The target is an ImmA/IrrE family metallo-endopeptidase from Weissella viridescens, or possibly one domain of it. The binding site is largely helical, joining a stretch near the N-terminus to a region much later in the chain, and our binder is a nanobody.

Target sequence: MTGTSLGQLRKYLEYLAHESGIDVVYSYDMGPNTTDFVMPKLKTIILNMHYQTPVSLAFRLAHEISHLLYGDYSSQQLYHFSPLCVTSEERAAHVGAIHLIAKYVYQEVPKEYRNYFEFMDILGLPSSFENMVIEELMEL

Starting nanobody: QVQLQESGGGLVQPGGSLRLSCAASGTTIDGNVMGWYRQAPGKERELVASIILFDSTYYAESVEGRFTISRDNVKNTLYLQMNSLKPEDTAMYYCRDRFTGSWGQGTQVTVSS

The predicted pose of the binder on its target:
């Protein structure tokens, strides 16, 4: 059941990307230590299907969409996914990703029924995300 | 193209039961966030029951213990079992796919002596 739910979430995020003019490419040609990235000028997301990370593919996709929807393009040709990065840009991309997913899952659900622990668990989010997730689920 | 077709509504006496169905095409309901909503005359549409992420369920307080949401992934159909119906449950019932935000056409439930 969990894998099916993540698959449907990924399909929803692909739909959002398409509606926003964003191309999503699934690459099998990169090594396990190369992160996902986005090319802002091309509005293209590259997801490394060999990337070794506990973070779910759905969350990684939402993160890169968030870069393109909410990011600053002024000097950057590439954005790289980093589950450990706490820069203001990476933090904003994580917040944006949580927002996109939480809106899909919980927007019409009363906040006392929004389960942050379950949310983090299925998406593969490390414990350092806890406060960020709690804040976003409460503020829908 | 996603299409949702509700059925199973009707006229029933207080205390009776109905089972609503929502047949989906153009999408799979397995693992999807789906919900039943209702709208009584002169009131806003409200969420009655939902299957949320990870197959957790939500029920509005007014129906908890009386209504049960479920799905049949083989038939690609969402259900709402409504027991112990009250006149206050009278409404048009809609199913909704959160993926596209699509609504069905609705099915009328009327609880009256």
């Amino acid at each position: 059941m969990t894998g099916t739910s993540l698959g449907q979430l990924r399909k929803y995020l692909e739909y959002l990307a398409h509606e926003s003019g964003i191309d999503v490419v699934y690459s099998y040609d990169m090594g396990p230590n190369t992160t996902d990235f986005v090319m802002p000028k091309l509005k293209t997301i590259i997801l490394n299907m060999h990337y070794q990370t506990p973070v779910s593919l759905a969350f990684r996709l939402a993160h890169e969409i968030s870069h393109l929807l909410y990011g600053d393009y002024s000097s950057q040709q590439l954005y790289h996914f980093s589950p450990l990065c706490v820069t203001s840009e990476e933090r904003a991309a994580h917040v944006g990703a949580i927002h996109l997913i939480a809106k899909y899952v919980y927007q019409e659900v009363p906040k006392e029924y929004r389960n942050y622990f379950e949310f983090m668990d299925i998406l593969g989010l490390p414990s350092s995300f806890e406060n960020m997730v709690i804040e976003e689920l409460m503020e829908l | 193209q996603v299409q949702l077709q509700e059925s199973g509504g009707g006229l029933v006496q207080p205390g009776g039961s109905l089972r609503l169905s929502c047949a989906a095409s153009g999408t799979t309901i397995d693992g999807n966030v789906m919900g039943w909503y209702r709208q009584a005359p002169g009131k806003e549409r409200e969420l009655v029951a939902s299957i949320i992420l990870f197959d957790s369920t939500y029920y509005a307080e007014s129906v908890e213990g009386r209504f049960t949401i479920s799905r049949d992934n083989v038939k690609n159909t969402l259900y709402l079992q409504m027991n112990s119906l009250k006149p206050e449950d009278t409404a048009m019932y809609y199913c909704r796919d959160r993926f596209t935000g699509s609504w069905g056409q609705g099915t009328q439930v009327t609880v009256s002596s």

Residues are numbered sequentially along each chain, without an antibody numbering scheme. All structures and binding effects here come from evaluating computer-generated interfaces, and none is measured. Each step mutates the baseline, meaning the best nanobody so far.

## Step 1: Position 54

Phe54, in the nanobody's CDR2, rests against target Glu118 and Ile122. Is the effect of Phe54Trp on affinity positive, negative, or null?

Prediction: Positive. The tryptophan keeps both partners, reaches target Val105 and Phe119, and hydrogen-bonds to Glu118. Its larger ring and NH donor probably suit a greasy patch with an acidic edge. Nearby, binder Leu53 picks up target Ser5 and Leu9, while binder Arg98 loses a hydrogen bond to the target's Tyr104 backbone. This becomes the baseline.

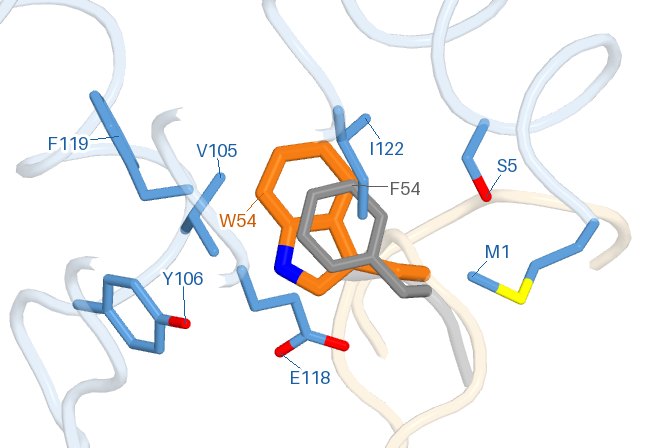
Phe54Trp near target Val105, Glu118, Phe119 and Ile122, with the old side chain gray, the new one orange and target residues blue. Throughout, dashed lines are the polar contacts of just the one model drawn; the text counts only contacts that most of the models share.

## Step 2: Positions 53 and 98

Leu53 in CDR2 contacts target Ser5, Leu9, Tyr104 and Val105. Arg98 in CDR3 engages the target's Lys103 backbone and Tyr104, and forms a salt bridge with Glu108. Would Leu53Phe/Arg98Ala disrupt binding?

Prediction: No, it enhances binding. Phe53 nestles among target Leu9, Val105 and Ile122, while Ala98 keeps only Tyr104. Better hydrophobic packing may outweigh the lost polar contacts, though neither mutation is tested alone. Both carry forward.

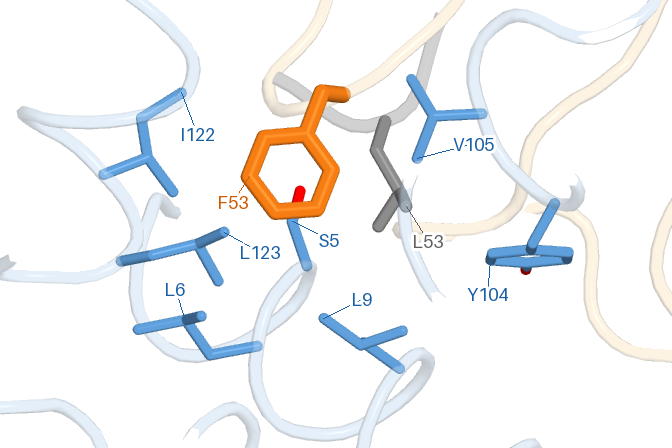
Leu53Phe among target Leu9, Val105, Ile122 and their neighbors.

## Step 3: Position 52

Ile52 in CDR2 lies against target Tyr106. Is the nanobody a worse binder than the baseline after Ile52Asn?

Prediction: Yes, it binds far worse. No reliable bound structure emerges. A polar amide is probably a poor substitute for hydrocarbon against this aromatic ring, and Ile52 stays.

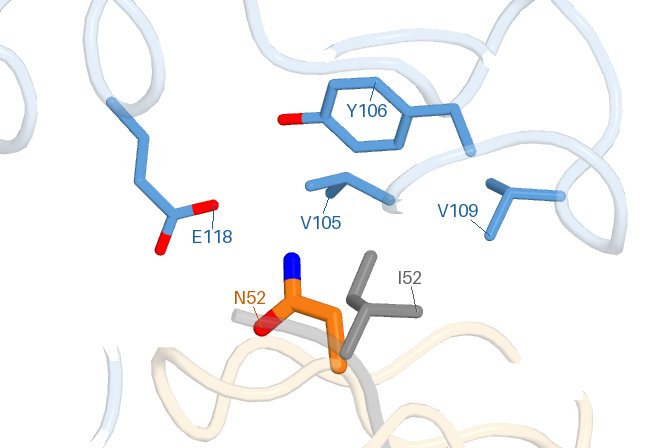
Ile52Asn beside target Val105, Tyr106 and Val109.

## Step 4: Positions 31 and 32

In CDR1, Gly31 grazes target Thr4, Ser5 and Gln8, and Asn32 hydrogen-bonds to target Tyr104. Does the Gly31His/Asn32Thr variant outperform the baseline at binding?

Prediction: No, it underperforms badly. Its placement on the target is uncertain. Histidine may crowd a spot where glycine fits, or threonine may miss the hydrogen bond. Both are dropped.

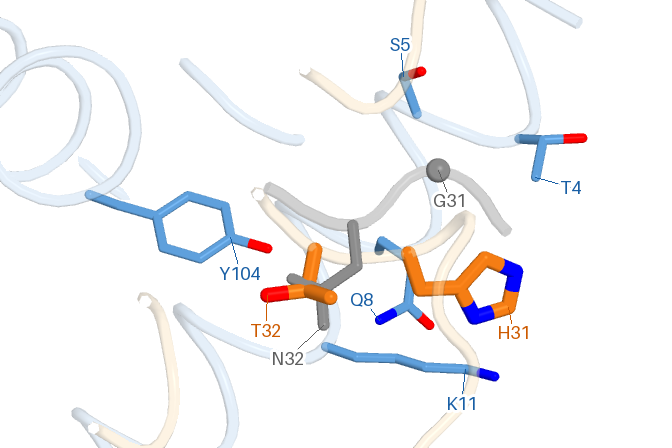
Gly31His/Asn32Thr overlaid on the baseline's pose, near target Thr4, Ser5, Gln8 and Tyr104.

## Step 5: Positions 31, 53 and 96

Gly31 skims the target's N-terminal stretch, Phe53 contacts target Leu9, Val105 and Ile122, and Arg96 in CDR3 just reaches target Glu108. Would Gly31Ser/Phe53Ile/Arg96Asp count as affinity-maturing?

Prediction: No, it erodes affinity sharply. The model cannot settle on a binding mode. Aspartate could repel Glu108, and losing the ring or the flexible glycine could also matter. The baseline stands.

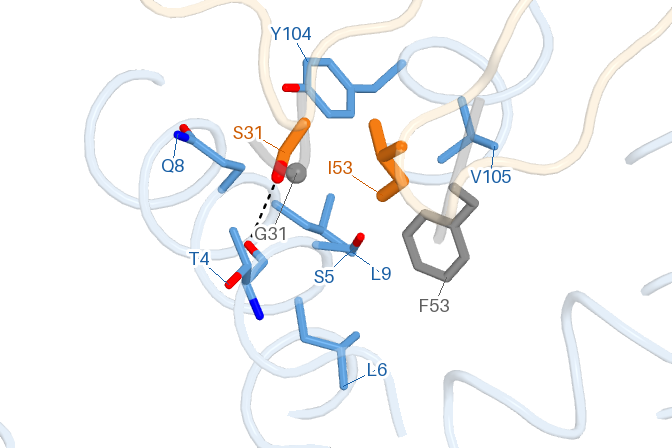
Phe53Ile and Gly31Ser near target Ser5, Gln8, Leu9 and Val105.

## Step 6: Positions 29, 32 and 98

Ile29 in CDR1 has no consistent target contact, Asn32 hydrogen-bonds to target Tyr104, and Ala98 leans on that same tyrosine. Is the effect of Ile29Val/Asn32His/Ala98Arg on affinity positive, negative, or null?

Prediction: Positive. The restored Arg98 hydrogen-bonds to target Gln107 and the backbone of Lys103 and Tyr104, and pairs with Glu108. His32 bonds to target Gln8, while Val29 stays out of contact. Binder Val33 gains a backbone hydrogen bond to target Tyr104, and binder Asp30 loosens from target Thr4. The richer polar network plausibly explains the gain, and all three mutations are kept.

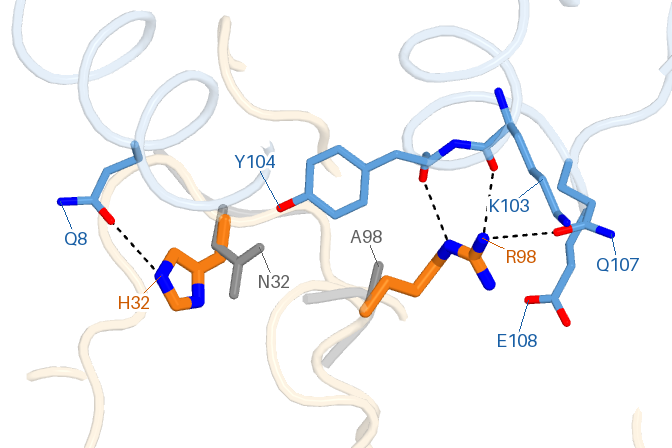
Ala98Arg and Asn32His with target Gln8, Lys103, Tyr104, Gln107 and Glu108.

## Step 7: Positions 52, 56 and 96

Ile52 contacts target Val105 and Tyr106, Ser56 in CDR2 hydrogen-bonds to target Glu118, and Arg96 now forms a salt bridge with target Glu108. Would Ile52Tyr/Ser56Arg/Arg96Thr disrupt binding?

Prediction: Yes, binding is severely disrupted. There is no trustworthy complex to inspect. Threonine cannot make the salt bridge, and the two larger side chains may fit poorly. None is retained.

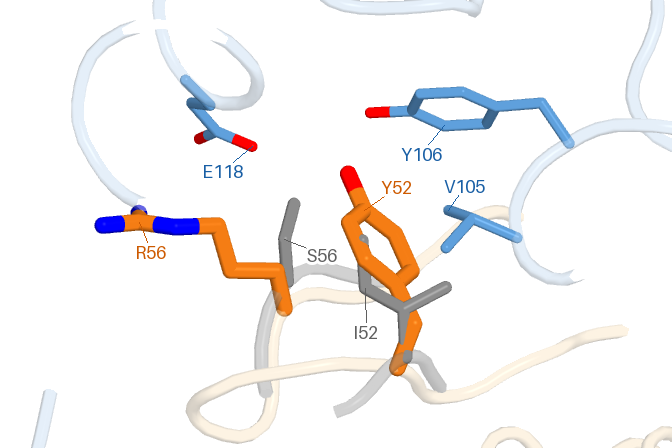
Ile52Tyr and Ser56Arg overlaid on the baseline's pose, near target Val105, Tyr106 and Glu118.

## Step 8: Positions 28, 30 and 52

In CDR1, Thr28 brushes target Gln8, and Asp30 brushes target Thr4 and Gln8. Ile52 still sits on target Val105 and Tyr106. Is the nanobody a worse binder after Thr28Pro/Asp30Tyr/Ile52Phe?

Prediction: No, it binds better. Tyr30 lies across target Gly3, Thr4 and Ser5 and hydrogen-bonds to the Ser5 backbone. Phe52 adds target Val109 to its partners, while Pro28 remains peripheral. The two rings likely cover enough extra surface to offset losing binder Phe53's backbone bond to target Ser5 and Trp54's contact with target Phe119. All three join the baseline.

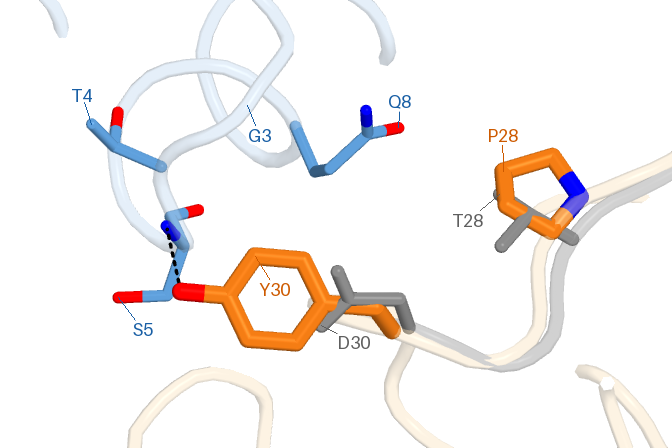
Asp30Tyr and Thr28Pro beside target Gly3, Thr4, Ser5 and Gln8.

## Step 9: Position 98

Arg98 ties together target Lys103, Tyr104, Gln107 and Glu108. Does the Arg98Ser variant outperform the baseline at binding?

Prediction: No, it underperforms by a wide margin. It yields no dependable pose, so arginine stays. Serine lacks the reach and charge for that network. Yet alanine was tolerated alongside Leu53Phe in step 2, so the cost may depend on the surrounding residues or on which small side chain is used.

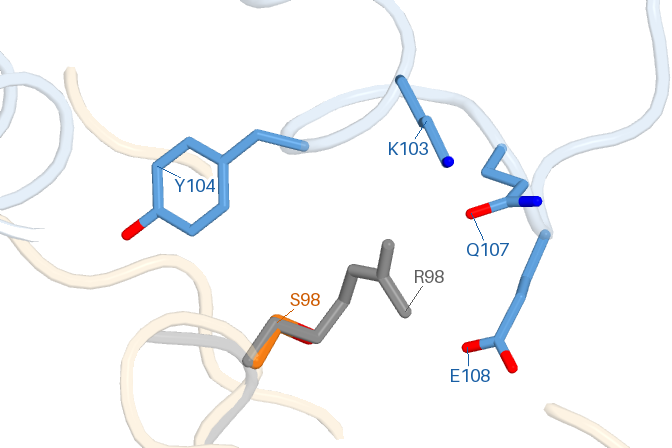
Arg98Ser overlaid on the baseline's pose, with target Lys103, Tyr104, Gln107 and Glu108.

## Step 10: Positions 30, 32 and 52

Tyr30 covers target Gly3 through Ser5, His32 bonds to target Gln8, and Phe52 spans target Val105, Tyr106 and Val109. Would Tyr30Ser/His32Asp/Phe52Leu be considered affinity-maturing?

Prediction: No, it erodes affinity greatly. Ser30 only grazes Gln8, Asp32 switches to target Tyr104, and Leu52 loses Val109. Binder Val33's backbone bond and Arg98's salt bridge also disappear. New packing by binder Pro28 and Phe53 apparently cannot compensate, and the variant is discarded.

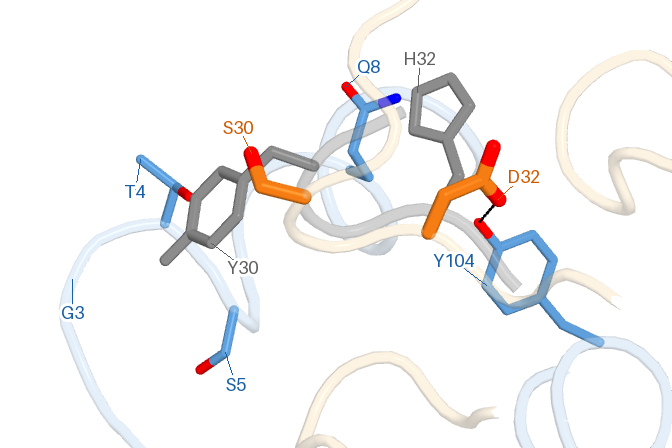
Tyr30Ser and His32Asp near target Gly3, Thr4, Ser5, Gln8 and Tyr104.

## Step 11: Position 99

Phe99 in CDR3 sits against target Lys11, Tyr12 and Tyr104. Is the effect of Phe99Trp on affinity positive, negative, or null?

Prediction: Strongly negative. Trp99 keeps Lys11 and Tyr12 but loses Tyr104. Binder Arg98 gives up its bond to target Gln107 while packing closer to Glu108, and Trp54 gains target Met1. The bulkier ring may unsettle CDR3, although these modest shifts do not fully explain so large a drop. Phe99 stays.

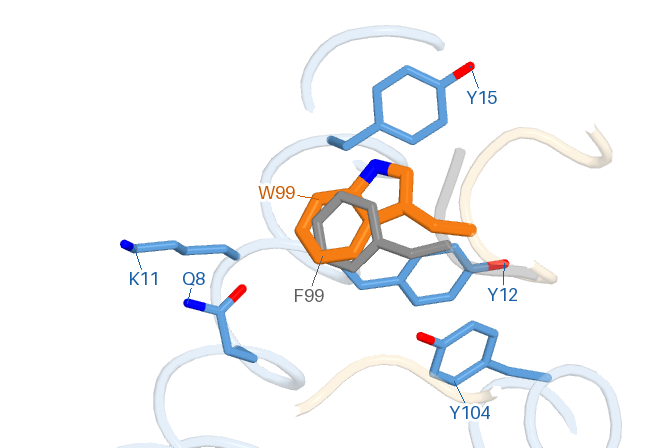
Phe99Trp beside target Lys11, Tyr12, Tyr15 and Tyr104.

## Step 12: Positions 53, 56 and 98

Phe53 touches target Ser5, Leu9, Val105 and Ile122, Ser56 bonds to target Glu118, and Arg98 holds target Lys103, Tyr104, Gln107 and Glu108. Would Phe53Tyr/Ser56Asn/Arg98Ile disrupt binding?

Prediction: Yes, binding is heavily disrupted. The bound arrangement is unresolved. Isoleucine cannot reproduce arginine's polar contacts, and tyrosine may bury a hydroxyl among greasy residues, but the blame cannot be divided. The baseline is unchanged.

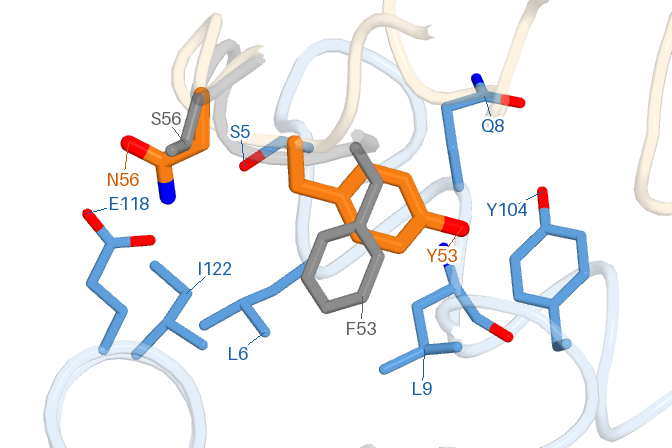
Phe53Tyr and Ser56Asn overlaid on the baseline's pose, near target Ser5, Leu9, Glu118 and Ile122.

## Step 13: Positions 28, 96 and 99

Pro28 lightly touches target Gln8, Arg96 pairs with target Glu108, and Phe99 contacts target Lys11, Tyr12 and Tyr104. Is the nanobody a worse binder after Pro28Tyr/Arg96Asn/Phe99Met?

Prediction: Yes, it binds much worse. No convincing complex forms in the model. Losing a charge pair and an aromatic contact together is a plausible cause, and all three mutations are set aside.

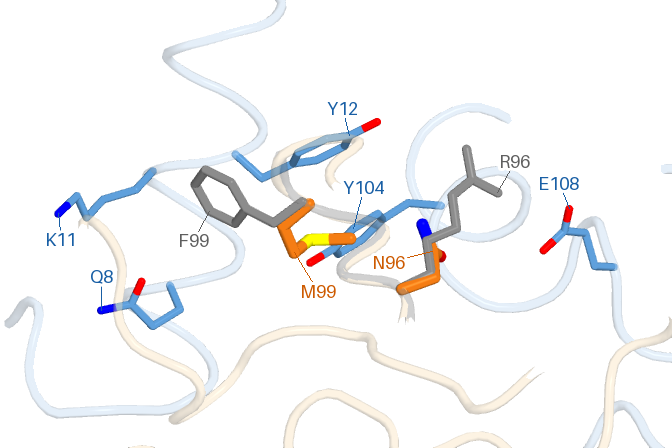
Phe99Met and Arg96Asn overlaid on the baseline's pose, with target Lys11, Tyr12, Tyr104 and Glu108.

## Step 14: Position 32

His32 both rests on target Gln8 and hydrogen-bonds to it. Does the His32Ser variant outperform the baseline at binding?

Prediction: No, it falls far short. Its pose is unreliable. Serine may be too short to reach either Gln8 or Tyr104, the target partner asparagine used earlier. His32 is retained.

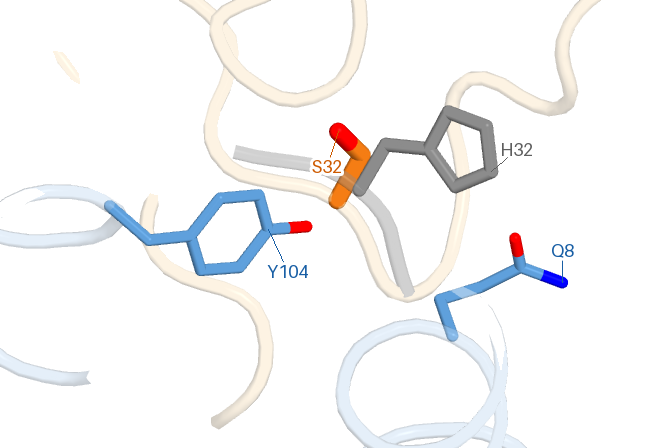
His32Ser near target Gln8 and Tyr104.

## Step 15: Positions 30, 52 and 98

Tyr30 lies along target Gly3 through Ser5, Phe52 meets target Val105, Tyr106 and Val109, and Arg98 anchors around target Tyr104 and Glu108. Would Tyr30His/Phe52Leu/Arg98Val count as affinity-maturing?

Prediction: No, it erodes affinity substantially. The model offers no firm placement. Smaller side chains probably weaken several patches at once, and the baseline stands.

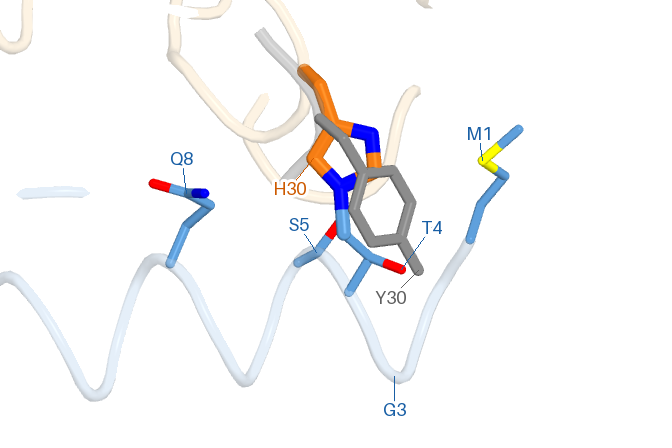
Tyr30His near target Gly3, Thr4, Ser5 and Gln8.

## What the target wants

The best design is the one from step 8, which has a confidently modelled interface and is predicted to bind far better than the start. It carries Thr28Pro/Ile29Val/Asp30Tyr/Asn32His/Ile52Phe/Leu53Phe/Phe54Trp.

Final nanobody: QVQLQESGGGLVQPGGSLRLSCAASGTPVYGHVMGWYRQAPGKERELVASIFFWDSTYYAESVEGRFTISRDNVKNTLYLQMNSLKPEDTAMYYCRDRFTGSWGQGTQVTVSS

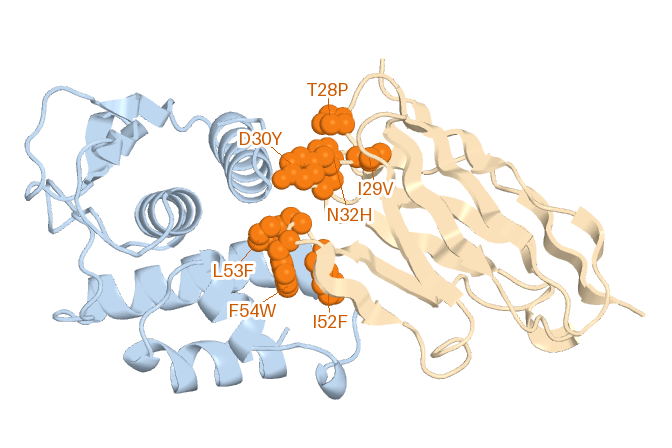
The whole final complex, with the target pale blue, the binder pale orange and side chains that differ from the start as orange spheres.

The predictions favor an aromatic CDR2, with Phe52, Phe53 and Trp54 covering target Leu9, Val105, Tyr106, Val109 and Ile122, and Tyr58 alongside on target Pro110 and Tyr113. Only Trp54 shows its benefit as a single mutation. The target's acids take complementary partners: Glu118 accepts hydrogen bonds from binder Trp54 and Ser56, while Glu108 meets binder Arg96, Arg98 and framework Tyr37.

Along the target's N-terminal stretch, the predictions favor binder Tyr30 on Gly3 through Ser5, a polar residue at 32 with the reach of histidine, and phenylalanine at 99 against Lys11, Tyr12 and Tyr104. They argue directly against asparagine at 52, serine at 32 or 98, and tryptophan at 99. Replacing binder Gly31, Ser56 or Arg96 also looks risky, though those changes appear only in combination.